# Swaps in a minibinder against ScpB

The target is chromosome segregation and condensation protein ScpB from Roseobacteraceae.

Target sequence: MAKDRSDPELDRELADLPPELRWREWMRRIEAVLFASAAPVPRDDLARVVGQGVSIDLLVEDLSADLERRAFEIAQVAGGWIFRTLPAYAPAIRAAADVGNQLLDLSEFDVAVLAAIAYHQPITRDGLKDIFGKEISRDLIGRLHARDLIGTVSLST

Starting binder: MEEEVIEINPEAFDLEELIEGAYELVEEIEDAIGEEEAEELYKEIEDLEKELEHLEKNGGNKKEFIALLFQILLVYPKLLALYNIYIASKRNQ

Here is the predicted structure of the unmutated complex.
């Protein structure tokens, strides 16, 4: 890598540490890099702060085990590794950030169904089936109704 | 045979809040998706915001507000997917 911009004086090998402490220090370096980054961190970036040839995957696996009881986890996405909060805490994050709309808890497909209802209303489940080419479950409709996003009325035949 | 007719409950939606939330979602993920993609999303949301301001100033009717809600709902699936992937990497803004 002719264009490495990291501090060339960083002691990556930690050869003076016992192996267990060395492994723990490498884990802390990865944790710090992930914590400081708002974007996924590529393998090559993580490799710059640990020993040559060391398995990033094993270090991340061990770091992930340390995080077992935290409100966040390490996810591997396109472009590398990133911290993300556990889905169970999304409501708390929304409350704290004052992002107050009911769409945050819905799936992409749930919102697509809402959009179709908004455009075509009044519409039946058969009408939605025609639009999407598949049955729209009563559970999905029930979720939207429970959130008060839609209303339903039975028609006598 | 009994059929259920489904409609949007317009009282459940605050369009200003949805637009503001959309801006906040893009802001939370901007570093992760890159400046160019974030700018495209901002412009799309800005167009929706301008349409809302137009309807409010000119006394838009219920159909026009529901049509705008539809346009907002078309933007949200992508934003939600990106937000859910990247919220762990964000710190307080």
């Amino acid at each position: 890598m002719a264009k490495d911009r990291s501090d060339p004086e960083l002691d990556r090998e930690l050869a003076d540490l016992p192996p267990e402490l060395r492994w723990r220090e490498w884990m802390r370096r990865i944790e710090a890099v992930l914590f400081a980054s708002a974007a996924p961190v590529p393998r090559d970036d993580l490799a710059r702060v640990v020993g040559q040839g060391v398995s990033i995957d094993l270090l991340v696996e061990d770091l992930s085990a340390d995080l077992e009881r935290r409100a966040f986890e390490i996810a591997q996405v396109a472009g590398g590794w990133i911290f993300r909060t556990l889905p169970a805490y999304a409501p708390a994050i929304r409350a704290a950030a004052d992002v107050g709309n009911q769409l945050l808890d819905l799936s992409e497909f749930d919102v697509a169904v809402l959009a179709a209802i908004a455009y075509h209303q009044p519409i039946t489940r058969d009408g939605l089936k025609d639009i999407f080419g598949k049955e729209i479950s009563r559970d999905l409709i029930g979720r939207l109704h429970a959130r008060d996003l839609i209303g339903t009325v039975s028609l006598s035949t | 045979m009994e059929e259920e007719v489904i409609e949007i409950n317009p009282e459940a939606f605050d369009l200003e809040e949805l637009i503001e939330g959309a801006y906040e979602l893009v802001e939370e993920i901007e570093d992760a998706i890159g400046e160019e993609e974030a700018e495209e999303l901002y412009k799309e949301i800005e167009d929706l915001e301008k349409e809302l301001e137009h309807l409010e100033k000119n006394g838009g009717n219920k159909k026009e507000f529901i049509a705008l809600l539809f346009q907002i709902l078309l933007v949200y699936p992508k934003l939600l997917a990106l937000y859910n992937i990247y919220i762990a990497s964000k710190r307080n803004q």

All structures and outcomes here come from comparing computer predictions, not from measurement.

## Trial 1: L80Y, A88W, R91I

Do these swaps improve predicted binding, or are they a liability?

Result: Neither; they are neutral, and the starting binder remains the working design. In binder helix 3, Tyr80 trades leucine's contact with target Leu104 for Arg94. The previously idle positions 88 and 91 now reach the target, Trp88 at Phe35, Phe72, Phe83 and Arg84, and Ile91 at Ile93. The contacts do not explain why this brings no gain.

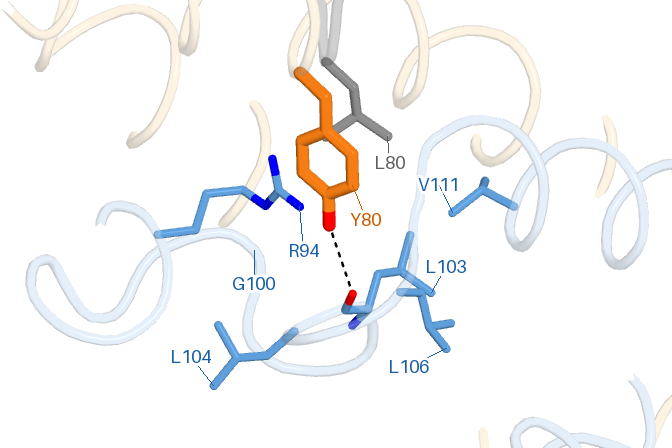
L80Y near target Arg94 and Leu104, with the old side chain gray, the new one orange and target residues blue. The close-ups each come from a single predicted structure, whose polar contacts are dashed; the text counts only contacts that most of the models share.

## Trial 2: I6Q, L74I, R91V

Suppose someone makes these swaps. Would that be a predicted upgrade for binding?

Result: No, more of a wash, and they are not kept. In the binder's first strand, Ile6 lies against target Ile117, Ile123 and Ile150. Gln6 keeps the Ile117 contact and the backbone bond to Ile123, and its new hydrogen bonds to His145 and Thr152 may offset the lost packing. Binder Ile74 only grazes the target, and Val91 stays clear.

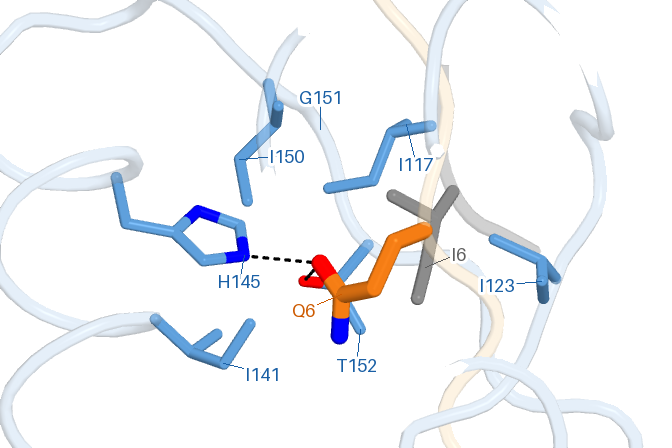
I6Q with target Ile117, Ile123, His145 and Thr152.

## Trial 3: L73Q

Is the binder predicted to be worse after L73Q than the working design is?

Result: Yes, far worse, and the swap is dropped. Leu73, in binder helix 3, sits against target Leu103, Leu114 and Ala115. With glutamine there, the model cannot place the binder reliably. A polar amide probably cannot find hydrogen-bond partners in this greasy patch.

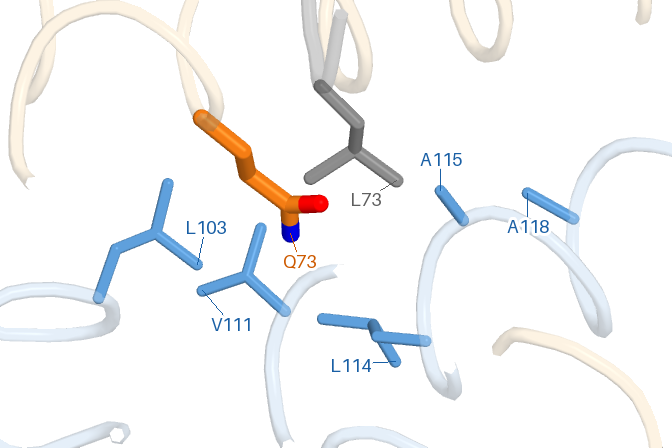
L73Q with target Leu103, Leu114 and Ala115.

## Trial 4: I6T, I8F

What verdict would you give these swaps for binding the target?

Result: Unfavourable; predicted binding goes down, so both are discarded. Binder Thr6 exchanges side-chain packing against target Ile123 for a hydrogen bond to its backbone. Further along the strand, Phe8 reaches target Leu114 but no longer rests against Gln121, and the binder shifts. Either the smaller residue at 6 or the bulkier one at 8 could be responsible.

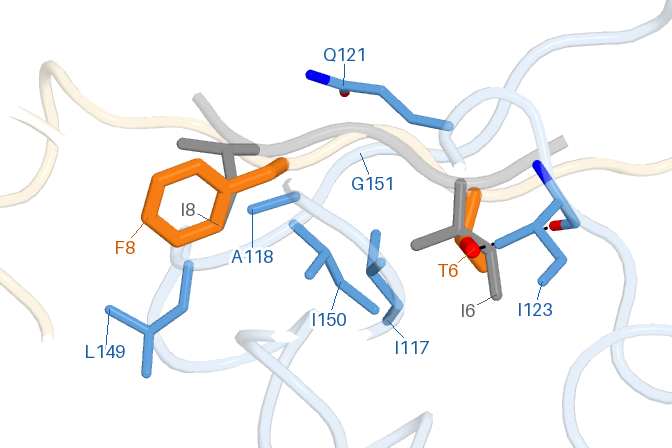
I6T and I8F with target Ile117, Ala118, Gln121 and Ile123.

## Trial 5: I6V, L73R

Does this pair improve predicted binding, or is it a liability?

Result: It is a severe liability and is rejected. No dependable complex emerges. Valine shortens the binder side chain facing target Ile117, Ile123 and Ile150, while arginine brings a charge to the hydrophobic patch around target Leu114. Given trial 3, Arg73 is the likelier cause.

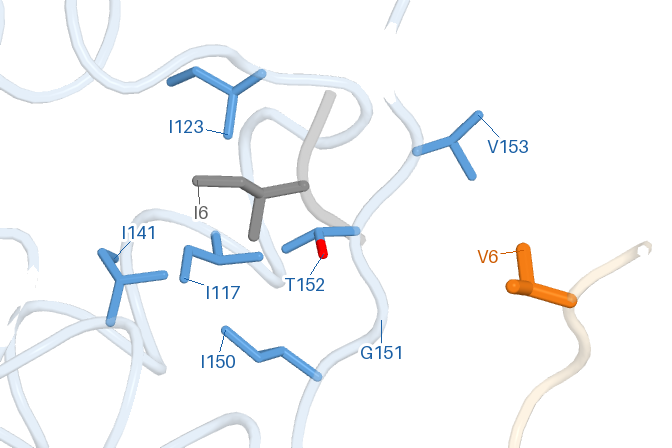
I6V, laid onto the earlier design's pose, with target Ile117, Ile123 and Ile150.

## Trial 6: V5Y, I6F

Suppose both strand positions become aromatic. Would that be an upgrade for binding?

Result: Yes, a predicted upgrade, and both swaps enter the working design. Binder Tyr5 keeps valine's contacts with target Pro122 and Leu155 and adds Ile123 and Thr124. Phe6 still meets target Ile117 and now reaches Thr124, Arg125, Leu128 and Ile141. The backbone bonds to target Val153 and Ile123 survive, so the rings seem to bury more surface without disturbing the strand pairing. Their separate shares are unknown.

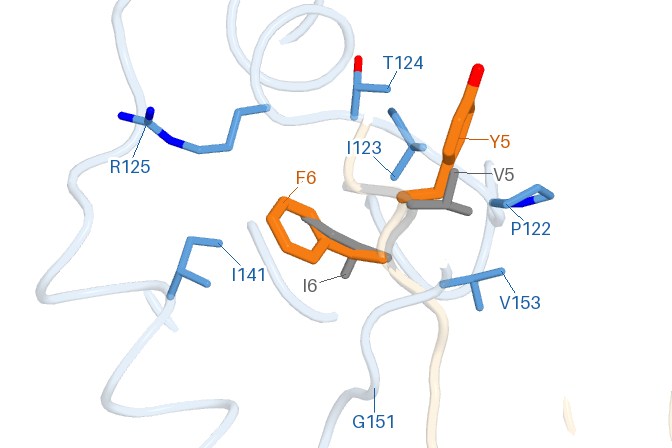
I6F and V5Y with target Pro122, Thr124, Arg125 and Ile141.

## Trial 7: D14N, E17A, P77V

Do these swaps leave a worse binder than the working design?

Result: No, it is predicted to bind better, and all three carry forward. In binder helix 3, Val77 touches target Val111 and Ala112, where proline touched Glu108 and Val111. Binder Leu73 also gains Val111. Asn14 in the binder's loop loses a backbone bond to target Gln102, and Ala17 in helix 1 loses faint contacts with Gly100 and Asn101. Removing a proline may steady the helix, but shedding two negative charges could matter too.

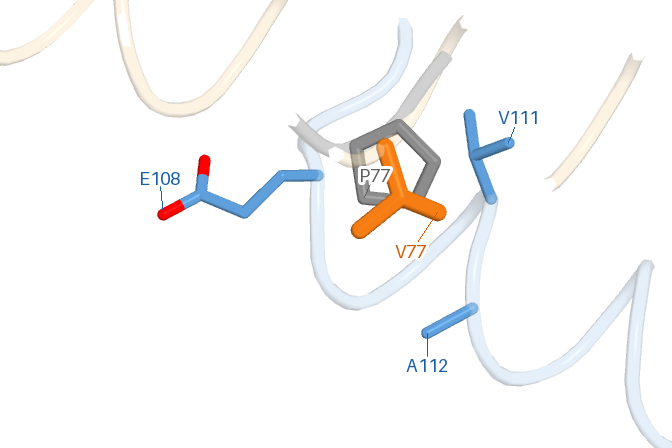
P77V with target Glu108, Val111 and Ala112, the old binder laid onto the new pose.

## Trial 8: E7F, L25F, L73R

How would you judge this set for binding the target?

Result: Strongly unfavourable; predicted binding falls, and the set is dropped. The binder's position becomes too uncertain to assign contacts. Before the swaps, binder Glu7 lies against target Gln121, and Leu25 brushes Leu104. Arg73 again replaces a leucine facing hydrophobic residues, which could account for the result and leaves the phenylalanines hard to judge.

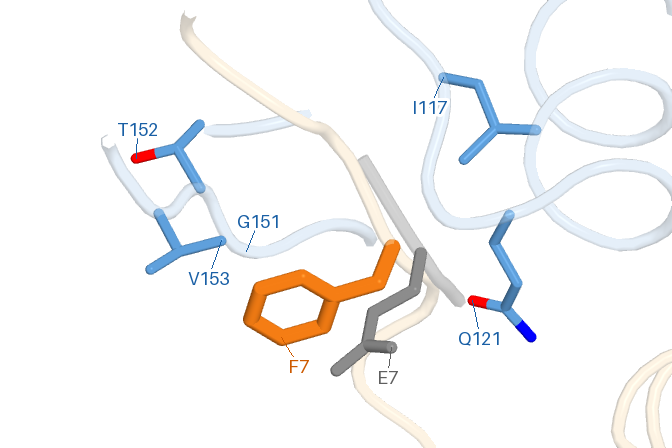
E7F with target Gln121 and Gly151.

## Trial 9: I8V, F70M

Do these swaps help predicted binding, or are they a liability?

Result: They are a liability and are not adopted. The shorter Val8 keeps target Ile117 and Ala118 but loses packing against Leu114 and Gln121. In binder helix 3, Met70 retains phenylalanine's contacts with target Ala115 and Tyr119 and adds Ala118. The binder shifts, and its Glu3 loses a backbone bond to target Leu155. A looser fit is plausible, though either swap could cause it.

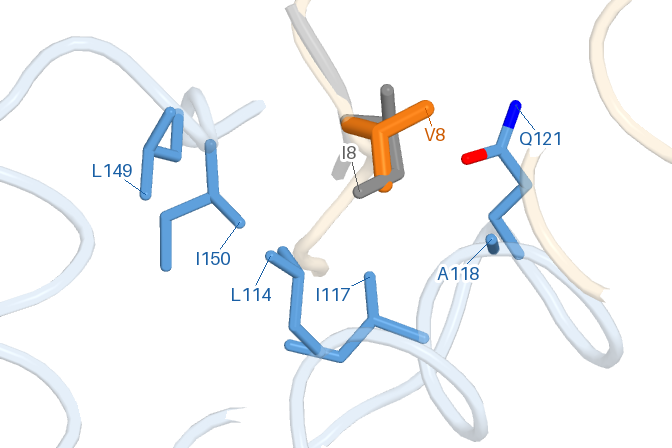
I8V with target Leu114, Ile117, Ala118 and Gln121, the old binder laid onto the new pose.

## Trial 10: F6I, N84Y

Suppose someone restores Ile6 and adds N84Y. Would that be an upgrade?

Result: No, a predicted downgrade, so the working design stands. Binder Ile6 cannot reach target Thr124, Arg125, Leu128, Ile141 or Thr152 as the ring does. In helix 3, Tyr84 gives up asparagine's hydrogen bond to target Glu108 and only skims Leu104 and Leu106. This supports a large ring at position 6, although both losses may count.

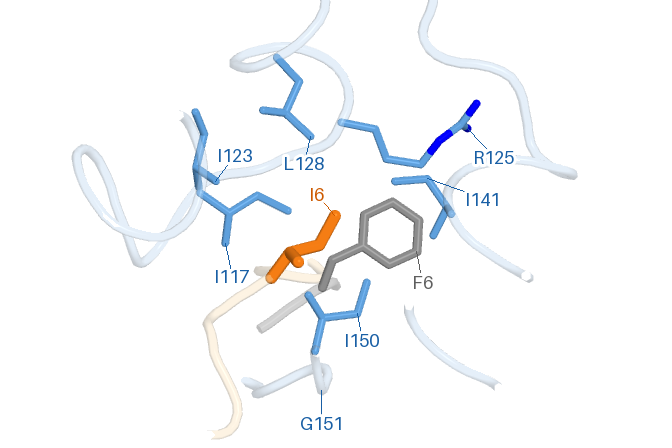
F6I with target Ile117, Arg125, Leu128 and Ile141.

## Trial 11: E2I, E4V, N14Q

Is the binder worse after these swaps than the working design is?

Result: No, it is predicted to bind about the same, and they are set aside. At the start of the binder's strand, Ile2 settles against target Ser154, replacing faint contacts with Leu155 and Ser156. Val4 meets target Thr152 just as glutamate does, and loop position 14 still has no lasting contact. These peripheral sites appear tolerant.

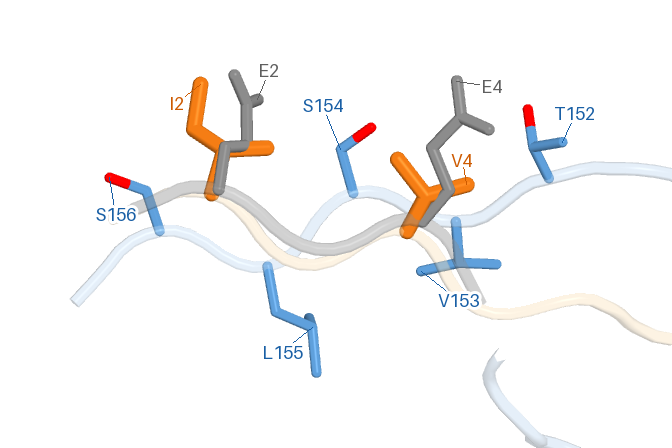
E4V and E2I with target Thr152 and Ser154, the old binder laid onto the new pose.

## Trial 12: F6H, E7D, A12G

What verdict do these swaps earn for binding the target?

Result: Very unfavourable; predicted binding drops sharply, and none is kept. Binder His6 hydrogen-bonds to target His145 but loses the reach to Arg125, Leu128 and Ile141. Asp7 keeps its contact with target Gln121, while Gly12 in the loop no longer leans on Leu149. The binder shifts and loses its backbone bond to target Leu155. Reduced packing and a more flexible loop may both contribute.

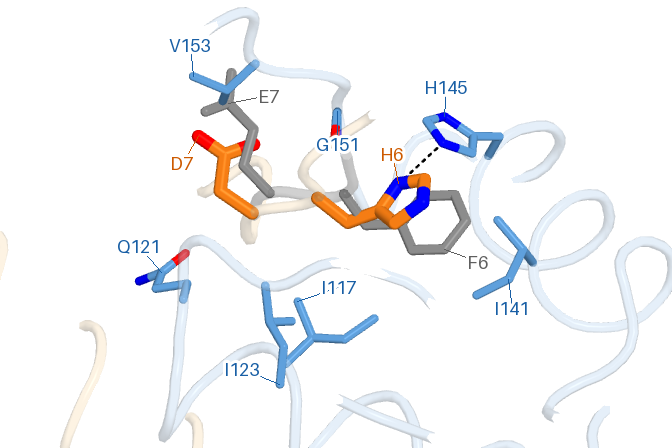
F6H and E7D with target Ile117, Gln121, Ile141 and His145.

## Trial 13: E4M, F13I, L73S

Are these swaps a predicted improvement in binding, or a liability?

Result: They are a major liability and are discarded. The model finds no convincing arrangement. In the working design, binder Glu4 touches target Thr152, and Phe13 covers Leu114 and Leu149. The small, polar Ser73 is the main suspect, since it would leave target Val111, Leu114 and Ala115 poorly covered, though losing the ring at 13 may also hurt.

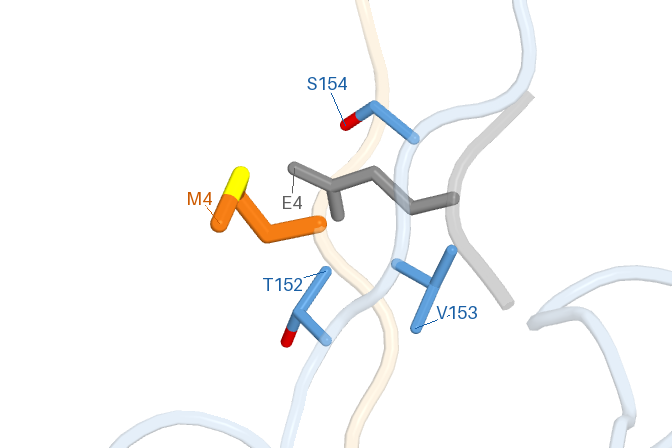
E4M, laid onto the earlier design's pose, with target Thr152, Val153 and Ser154.

## Trial 14: L18E

Suppose someone swaps in glutamate at 18. Would that be an upgrade for binding?

Result: Yes, a predicted upgrade, and it joins the working design. Leu18, in binder helix 1, touches only target Leu103. Glu18 preserves that contact and hydrogen-bonds to Asn101 and the backbone of Gln102 and Leu103. Binder Ala17 also engages target Gly100 and Asn101. A carboxylate suits a loop's exposed amide groups, which probably outweighs the lost contacts of binder Ile8 and Phe13 with target Leu114, and of Asn84 with Glu108.

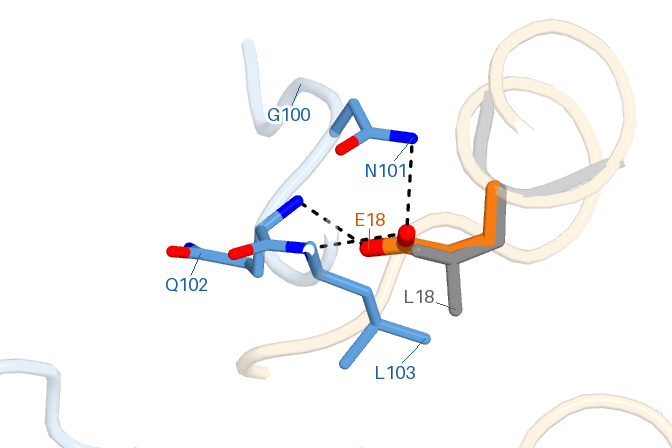
L18E with target Asn101, Gln102 and Leu103, the old binder laid onto the new pose.

## Trial 15: E2D, F13Y

Does this pair make a worse binder than the working design?

Result: No, predicted binding is about the same, and the pair is not retained. Binder Asp2 turns faint contacts into a hydrogen bond with target Ser156. Tyr13 still rests on target Leu149 and bonds to its backbone, but loses the bond to Arg94. Such exposed hydrogen bonds may offer little over bonds to water.

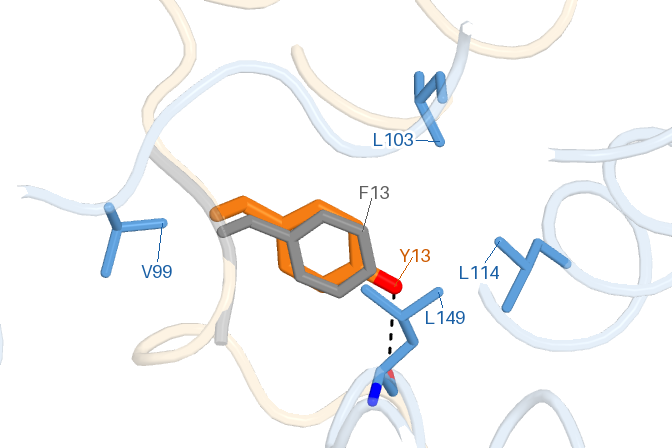
F13Y with target Leu114 and Leu149.

## Trial 16: N9L, L25F

What is your verdict on these swaps for binding the target?

Result: Highly unfavourable; predicted binding goes far down, and both are rejected. Asn9, just past the binder's strand, hydrogen-bonds to the side chain and backbone of target Asp148, which leucine cannot do. Phe25 still touches target Leu104, but binder Ala17, Glu18 and Tyr76 all lose their bonds to target Asn101. Losing these polar links likely explains the fall, though neither swap is tested alone.

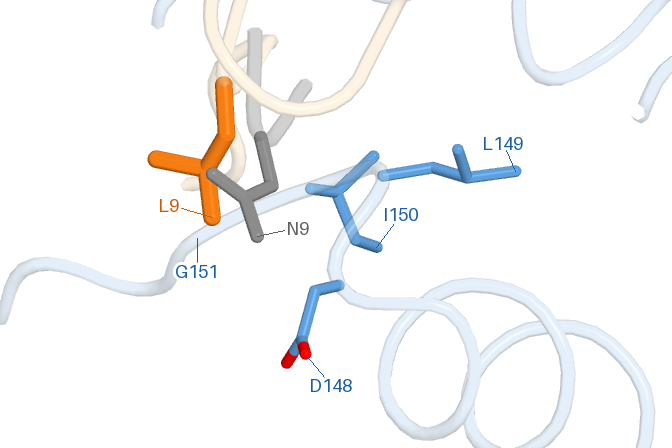
N9L with target Asp148, Leu149 and Ile150.

## The final design

The best design carries V5Y, I6F, D14N, E17A, L18E and P77V. It is predicted to bind far better than the starting binder, and its interface is modelled with confidence.

Final sequence: MEEEYFEINPEAFNLEAEIEGAYELVEEIEDAIGEEEAEELYKEIEDLEKELEHLEKNGGNKKEFIALLFQILLVYVKLLALYNIYIASKRNQ

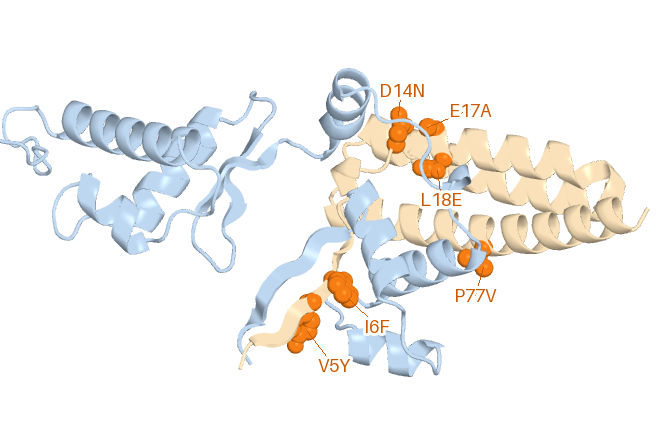
The final complex, with the target pale blue, the binder pale orange and side chains that differ from the start as orange spheres.

## What ScpB wants from a binder

The predictions favour a binder strand, running into position 9, that pairs backbone to backbone with target Leu149 through Leu155 and with Ile123. They favour large aromatics on it: Tyr5 over target Pro122, and Phe6 reaching toward Leu128 and Ile141. Binder Ile8 and Phe70 cover the region around target Ala118, and Asn9 supplies hydrogen bonds to Asp148. Sets of swaps that replace these last three fare worse.

On binder helix 3, the predictions favour hydrophobic side chains facing target Val111 through Ala115, above all Leu73, with Val77 beside it. The target's loop at Asn101 to Leu103 prefers polar partners, notably binder Glu18, with Tyr76 also bonding there.

The clearest thing to avoid is a polar or charged residue at binder position 73. Shrinking Phe6 also looks costly, while the swaps tried at 2, 88 and 91 bring no predicted gain.